# Editing a nanobody against a Bacillaceae thioredoxin family protein

The surface this nanobody covers is mostly loops, with a stretch of helix alongside. It belongs to a thioredoxin family protein from Bacillaceae. Every structure and outcome here is a computed prediction, and nothing has been measured in an assay.

Target: MMEWKLEQWREEVEKAESVFLYLYTPLCGTCMVASKMLTIITAMKPELKFGKMDMNYAKDLARQYQIESVPCLLVINNKEVKEKVYRFESVPHLLTICQSHTSL

Starting nanobody: QVQLQESGGGLVQPGGSLRLSCAASGFTVDDYGMSWVRQAPGEGREWVSSILPGSDITFYAKSVKGRFTIARDNVKNTLYLLMDSLKSDDTAVYYCAKADETGGDPRFSWGQGTQVTVSS

Predicted complex (target, then binder):
């Protein structure tokens, strides 16, 4: 997953029908586990538009989308938030969520 | 020069409360992401809480959510960790950390730590 800054995030939301943003803080142990699961998904489904962002530099995004906890997977479809995922149970579970928000 | 000095640790009984302080110099605490991290004897560092720059947006590890509160005092340029309902598992050295850079290569400035001991 590529680290996105706010400018890149805005561009990707404008370009893509479905965008997935992984939100984390450094040194967060559960964030490291979540990151590994999402890395597997990005390898399995390279067509999905994924990025990650360190919340220490994303207060405006945290306020805009009312992010309550990390790790968080933010699911955007057609420029709108469809889901905020806070529970990273398994790769199959996360894959199902990601596929349910794509038109393909 | 960036400096962080933790204080307020000590010995406390289970169920007790403490307030940790992190006095900052060389930077404004409100301008940076600030965190508390702890290390128990023989263990690695465990992230506890973070507060985002210029905001009251806070995040907590599951093990401390509802019991601990991170806060800033911009007048004193000081970060706090208010700890309630302390348990023996909370025994650790507590460190204050400042996020130095953005992106995929994050760096931190660290304090010296303050010892918290929760013992019956």
């Amino acid at each position: 997953m590529m680290e996105w800054k706010l400018e890149q995030w805005r561009e990707e939301v404008e370009k893509a029908e479905s965008v997935f943003l992984y939100l984390y803080t450094p040194l967060c142990g559960t964030c490291m586990v979540a990151s590994k699961m999402l890395t597997i998904i990005t390898a399995m489904k390279p067509e999905l538009k994924f990025g990650k962002m360190d919340m220490n530099y994303a207060k405006d995004l945290a306020r805009q989308y009312q992010i309550e906890s990390v790790p968080c997977l933010l699911v955007i479809n057609n420029k709108e938030v469809k889901e905020k995922v806070y529970r990273f149970e398994s790769v199959p579970h996360l894959l199902t969520i990601c596929q349910s928000h794509t038109s393909l | 020069q960036v400096q962080l000095q933790e204080s307020g640790g000590g010995l406390v009984q289970p169920g007790g409360s403490l307030r940790l302080s992190c006095a900052a110099s060389g930077f404004t605490v409100d301008d940076y992401g600030m965190s508390w991290v702890r290390q128990a004897p023989g263990e690695g560092r465990e992230w506890v809480s973070s507060i985002l720059p210029g905001s009251d947006i806070t995040f907590y590890a599951k093990s401390v959510k509802g019991r601990f509160t991170i806060a800033r005092d911009n007048v004193k340029n000081t970060l706090y960790l208010l700890m309630d309902s302390l348990k023996s598992d909370d025994t650790a050295v507590y460190y204050c950390a400042k996020a130095d850079e953005t992106g995929g290569d994050p760096r931190f400035s660290w304090g010296q730590g303050t010892q918290v001991t929760v013992s019956s």

Numbering runs sequentially along each chain, not by an antibody scheme.

At the start, the target's Pro26 and Leu27 form a nonpolar patch, covered by the binder's Trp47, Pro106, Phe108 and Trp110. The binder's second recognition loop, CDR2, lays Leu52, Ile57 and Phe59 across target residues between Met55 and Val70, including the helix that carries Lys59 and Arg63. Its third loop, CDR3, also reaches the target's Asn56 and Tyr57. All edits are to the binder, and each mutant is built on the best design so far.

## G33E and G103H

Might G33E with G103H make this a weaker binder?

Result: Yes, it is predicted to be far weaker. The binder's Gly33, in CDR1, only grazes target Asn56, while its Gly103 brushes target Tyr57. With both replaced, no reliable binding pose emerges. Glycine fits tight spaces and unusual backbone turns, so either larger residue could be the problem.

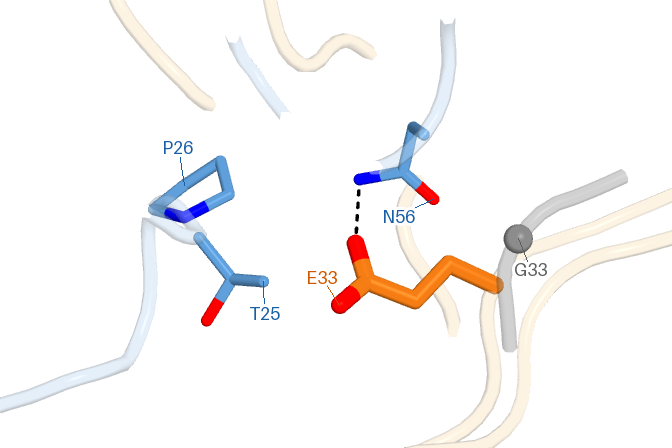
G33E near target Thr25, Pro26 and Asn56, with the old side chain gray, the new one orange and target residues blue. Here and below, any dashes link polar atoms that lie close in one sampled model; the discussion ignores those that don't recur across predictions.

## D30R, G33L and G54N

Do D30R, G33L and G54N render the binder less effective?

Result: Yes, far less effective in the prediction. The binder's Asp30 has no lasting contact, and its Gly33 and Gly54 just reach target Asn56 and Lys59, respectively. The mutant cannot be placed with confidence. Crowding where the glycines sat is plausible, but the edits cannot be separated.

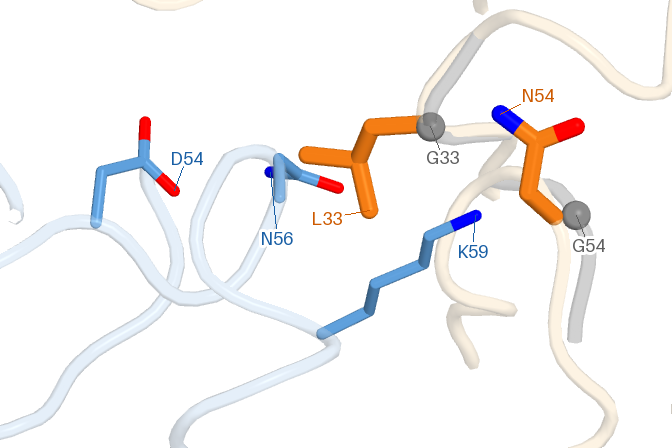
G33L and G54N, overlaid on the earlier pose, near target Asp54, Asn56 and Lys59.

## L52W, F59L and T102P

Is the combination of L52W, F59L and T102P enhancing, neutral or detrimental?

Result: Strongly detrimental to predicted affinity. All three original residues rest against the target: Leu52 on its Met55, Asn56 and Lys59, Phe59 on its Met55 and Ile67 through Val70, and Thr102 on its Tyr57. No convincing complex remains. Tryptophan adds bulk, leucine removes a broad ring and proline constrains the backbone, any of which might spoil the fit.

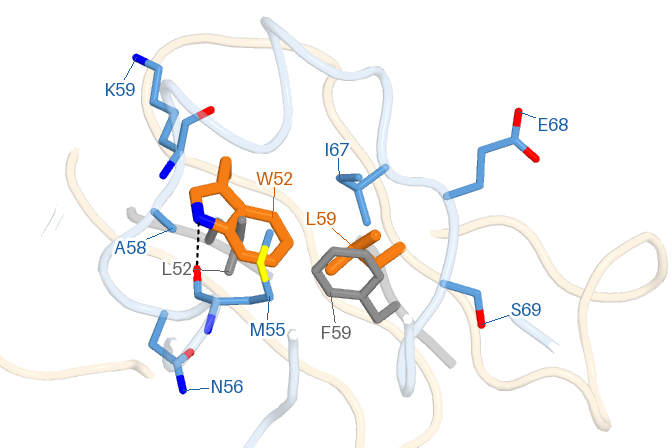
F59L and L52W among target Met55, Asn56, Lys59 and Ile67 through Ser69.

## G33S and R107Y

Assume G33S and R107Y are introduced. Is binding predicted to drop?

Result: No, it is predicted to rise, and both edits carry forward. Where glycine hardly reached target Asn56, the binder's Ser33 sits against it and forms a hydrogen bond. In CDR3, Arg107 had no stable partner, whereas Tyr107 leans on target Pro26. Aromatic rings often pair well with proline, so either edit may contribute.

Elsewhere, binder Trp47 picks up target Thr25, and the backbone hydrogen bond to target Tyr57 passes from binder Glu101 to Asp100. The binder's Ile57 and Thr102 ease away from target Ala62 and Tyr57, respectively.

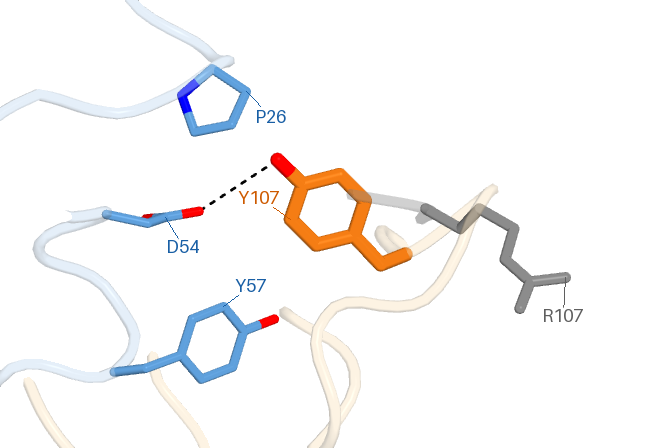
R107Y beside target Pro26, Asp54 and Tyr57.

## S33R and G54R

If you were ordering a mutant with S33R and G54R, should you expect better or worse binding than from the best design so far?

Result: Worse; predicted binding drops steeply, with no dependable pose. The binder gives up the serine that bonds to target Asn56 and puts a positive charge at position 54, near target Lys59. Bulk and repulsion are both reasonable suspects.

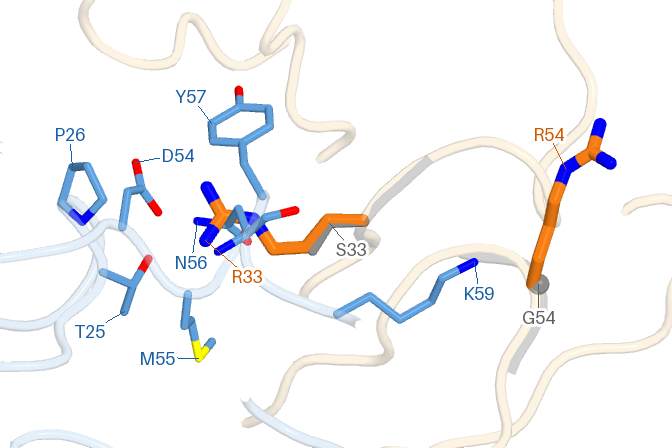
S33R and G54R, overlaid on the earlier pose, near target Pro26, Asn56 and Lys59.

## L52R and I57W

Would a mutant with L52R and I57W outcompete the best design so far?

Result: No, it is predicted to lose badly. Beforehand, binder Leu52 lies against target Asn56 and Lys59, and binder Ile57 against target Arg63. Afterward, the binding arrangement is uncertain. Arginine may be unwelcome beside this positively charged helix, though the large tryptophan could also be responsible.

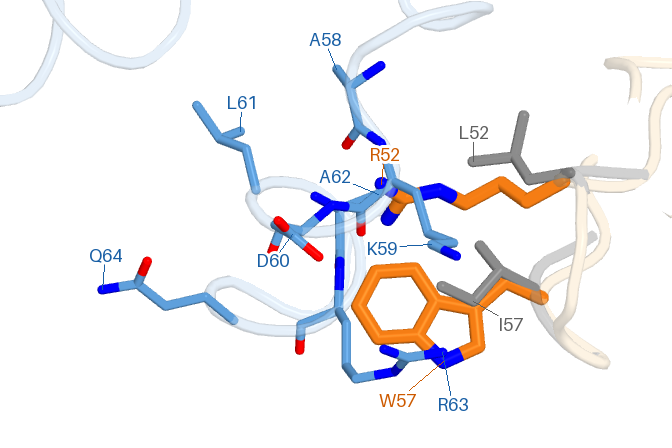
L52R and I57W, overlaid on the earlier pose, along target Lys59, Ala62 and Arg63.

## L52E and P53Q

Could L52E and P53Q make for a weaker binder?

Result: Yes, a much weaker one as modelled, with no trustworthy pose. Binder Leu52 contacts target Asn56 and Lys59, and binder Pro53 makes a backbone hydrogen bond to that lysine. Glutamate offers an opposite charge, but the site may need leucine's nonpolar surface, or the loop may need proline's stiffness.

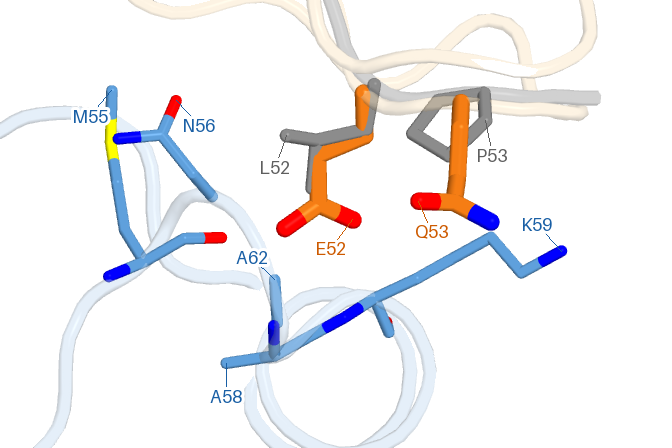
L52E and P53Q, overlaid on the earlier pose, near target Met55, Asn56 and Lys59.

## E101R, D105E and Y107K

Do E101R, D105E and Y107K leave the binder less effective?

Result: No, it is predicted to be about equally effective, and the edits are not kept. In CDR3, position 101 skims target Tyr57 before and after, and position 105 stays out of steady contact. Lys107 loses the tyrosine's contact with target Pro26, which suggests that this contact is dispensable here or that the other edits compensate.

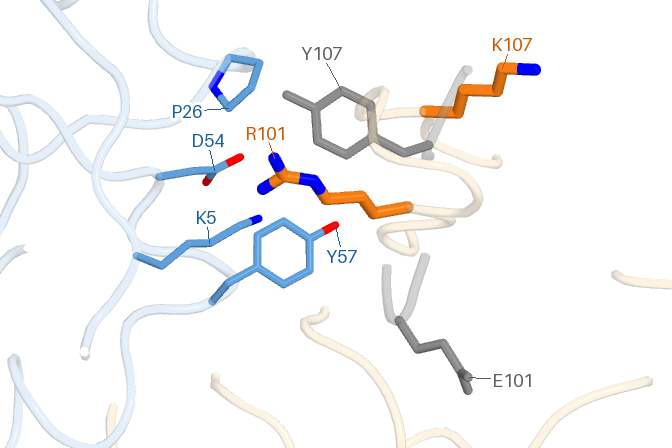
Y107K and E101R with target Lys5, Pro26, Asp54 and Tyr57.

## S33F, F59M and T102A

How would you classify S33F, F59M and T102A together: enhancing, neutral or detrimental?

Result: Detrimental, with a large fall in predicted affinity and no clear pose. Binder Thr102 had only a glancing contact with target Tyr57, so the other edits seem likelier causes. A bulky ring replaces the serine bonded to target Asn56, and flexible methionine replaces the ring lying on target Met55 and Ile67 through Ser69.

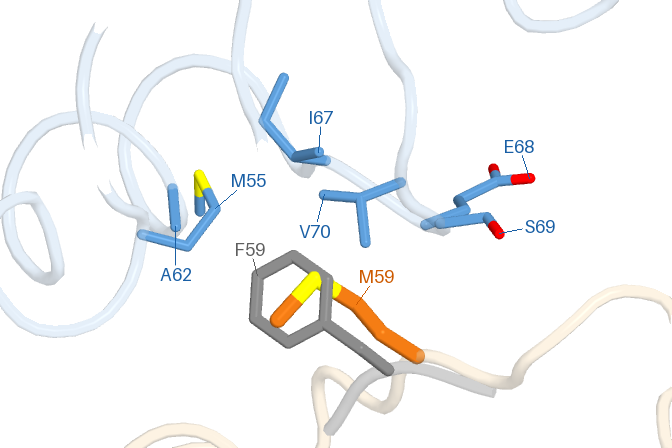
F59M against target Met55, Ala62 and Ile67 through Val70.

## S50P and F108R

Suppose S50P and F108R go in. Is binding predicted to fall?

Result: Yes, it is predicted to fall sharply, leaving no reliable complex. Binder Ser50 lightly meets target Met55 and Asn56, while binder Phe108 covers target Pro26 and Leu27. Proline could distort the start of CDR2, and charged arginine is probably a poor cover for a nonpolar patch.

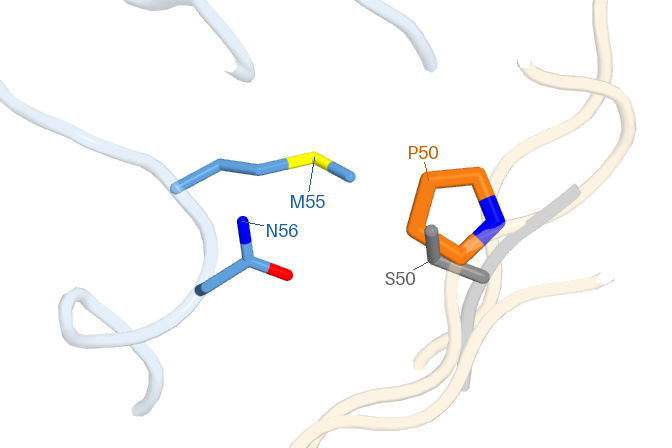
S50P, overlaid on the earlier pose, beside target Met55 and Asn56.

## I57Y and E101R

Before ordering the I57Y and E101R mutant, would you expect it to bind better or worse than the best design so far?

Result: Better; predicted binding improves, and both edits are kept. Binder Ile57 rested only on target Arg63. The tyrosine replacing it reaches target Ala62, Arg63, Gln66 and Ile67, and hydrogen bonds to the backbone of Ala62 and Ile67. Nearby, binder Phe59 trades target Ile67 for Val70.

Binder position 101 still only grazes the target's own Tyr57. The new ring and hydroxyl are therefore the likelier source of the gain, although I57Y is not tested alone.

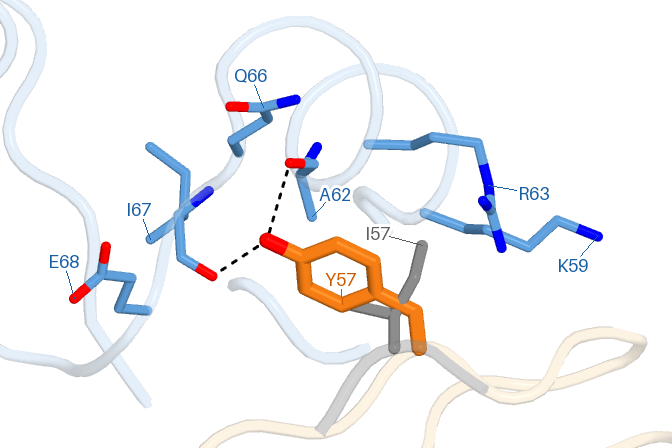
I57Y among target Ala62, Arg63, Gln66 and Ile67.

## Y57E and R101V

Would Y57E and R101V let this mutant outcompete the best design so far?

Result: No, it is expected to lose heavily, and its placement is unresolved. Binder Arg101 has little contact to give up, but binder Tyr57 spans the target's Ala62, Arg63, Gln66 and Ile67. Any attraction between glutamate and target Arg63 may be too little to replace that ring and its hydrogen bonds.

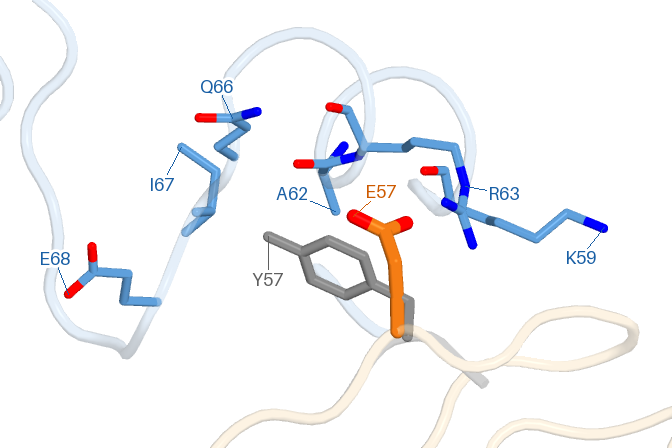
Y57E, overlaid on the earlier pose, near target Ala62, Arg63, Gln66 and Ile67.

## Y57N and Y107N

Might Y57N with Y107N weaken the binder?

Result: Yes, greatly, according to the prediction. Binder Asn57 keeps only the contact with target Arg63 and loses the backbone hydrogen bonds. Binder Tyr107, which by now lies on target Pro26 and Tyr57 and hydrogen bonds to target Asp54, gives way to an asparagine that scarcely reaches target Tyr57.

CDR2 also loses Leu52's contact with target Asn56 and Pro53's bond to target Lys59. Asparagine is polar but probably too short to stand in for tyrosine at one or both sites.

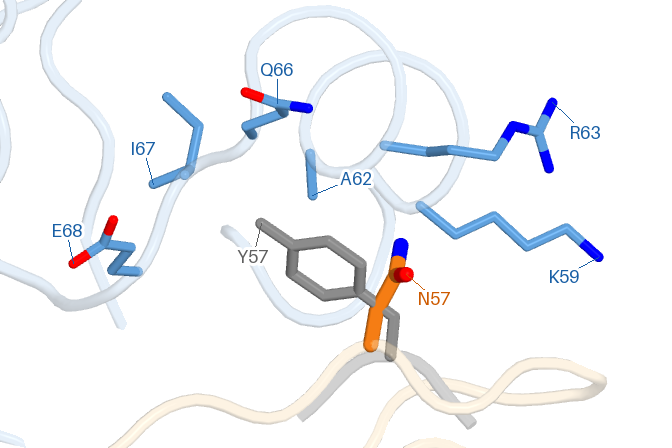
Y57N beside target Ala62, Arg63, Gln66 and Ile67.

## D56I and Y107H

Do D56I and Y107H make the binder less effective?

Result: Yes, it is computed to be less effective. Binder Asp56 was in faint contact with target Arg63, and binder Tyr107 engaged target Pro26, Asp54 and Tyr57. Neither replacement holds a steady contact. Losing the tyrosine may matter more now than in the earlier Y107K mutant, or removing a negative charge near the helix may be the cost.

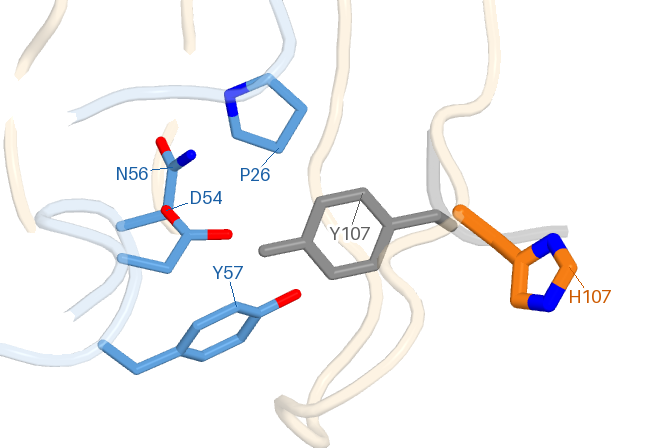
Y107H near target Pro26, Asp54, Asn56 and Tyr57.

## S55D, R101K and T102I

Are S55D, R101K and T102I together enhancing, neutral or detrimental?

Result: Enhancing for predicted affinity, and all three carry forward. In CDR2, Ser55 only brushed target Lys59 and Arg63. Asp55 settles against Arg63 with a salt bridge and a backbone hydrogen bond. In CDR3, Lys101 meets target Tyr57 more fully than arginine did, while Ile102 drops threonine's faint contact with it. The charge pairing is an appealing explanation, but the CDR3 edits may share the credit.

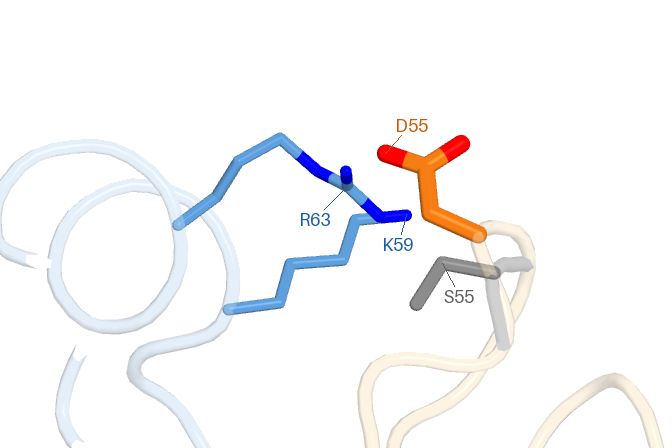
S55D beside target Lys59 and Arg63.

## S33T and K101I

Assume S33T and K101I are made. Is binding predicted to drop?

Result: Yes, it is predicted to drop a long way, with no credible pose. Binder Ser33 bonded to target Asn56, and binder Lys101 lay against target Tyr57. Threonine keeps the hydroxyl, but its extra methyl may not fit. Alternatively, position 101 may dislike branching near the backbone, since valine there also appears in a poorly faring mutant.

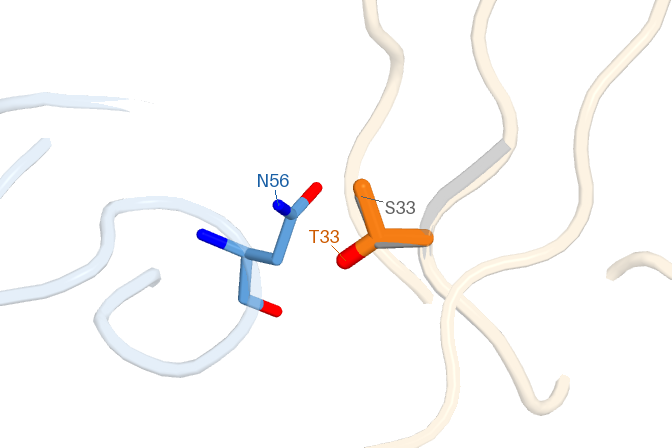
S33T, overlaid on the earlier pose, beside target Asn56.

## The design with G33S, S55D, I57Y, E101K, T102I and R107Y

The best design overall is: QVQLQESGGGLVQPGGSLRLSCAASGFTVDDYSMSWVRQAPGEGREWVSSILPGDDYTFYAKSVKGRFTIARDNVKNTLYLLMDSLKSDDTAVYYCAKADKIGGDPYFSWGQGTQVTVSS

It is predicted to bind far better than the starting nanobody, with moderate confidence in the modelled interface. The unedited framework contributes too: binder Tyr60 hydrogen bonds through its backbone to target Glu68 and Ser69, and binder Lys65 forms a salt bridge with that glutamate. Binder Lys62 sits near target Arg87, a possible repulsion.

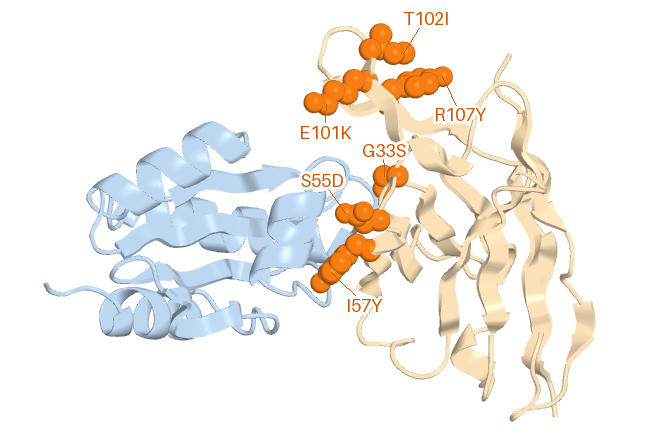
The final complex, with the target pale blue, the binder pale orange and side chains that differ from the start as orange spheres.

## What this target wants from a binder

The predictions favor nonpolar cover over the target's Pro26 and Leu27, supplied by binder Val37, Trp47, Pro106, Phe108 and Trp110. In CDR2, they favor keeping Leu52 and Pro53 by target Lys59, and Phe59 across target Met55 and Glu68 through Val70.

The favored polar contacts are precise: a small serine at binder position 33 for target Asn56, an aspartate at 55 for target Arg63, and a tyrosine at 57 long enough to reach the target's backbone. Tyrosine at binder position 107 is less certain, since its contacts vary and are not among the final design's steady ones.

The predictions argue against anything larger than serine at binder position 33, charge or extra bulk at 52, and giving up the rings at 57, 59 or 108. Every mutant combines edits, so each of these preferences is an inference.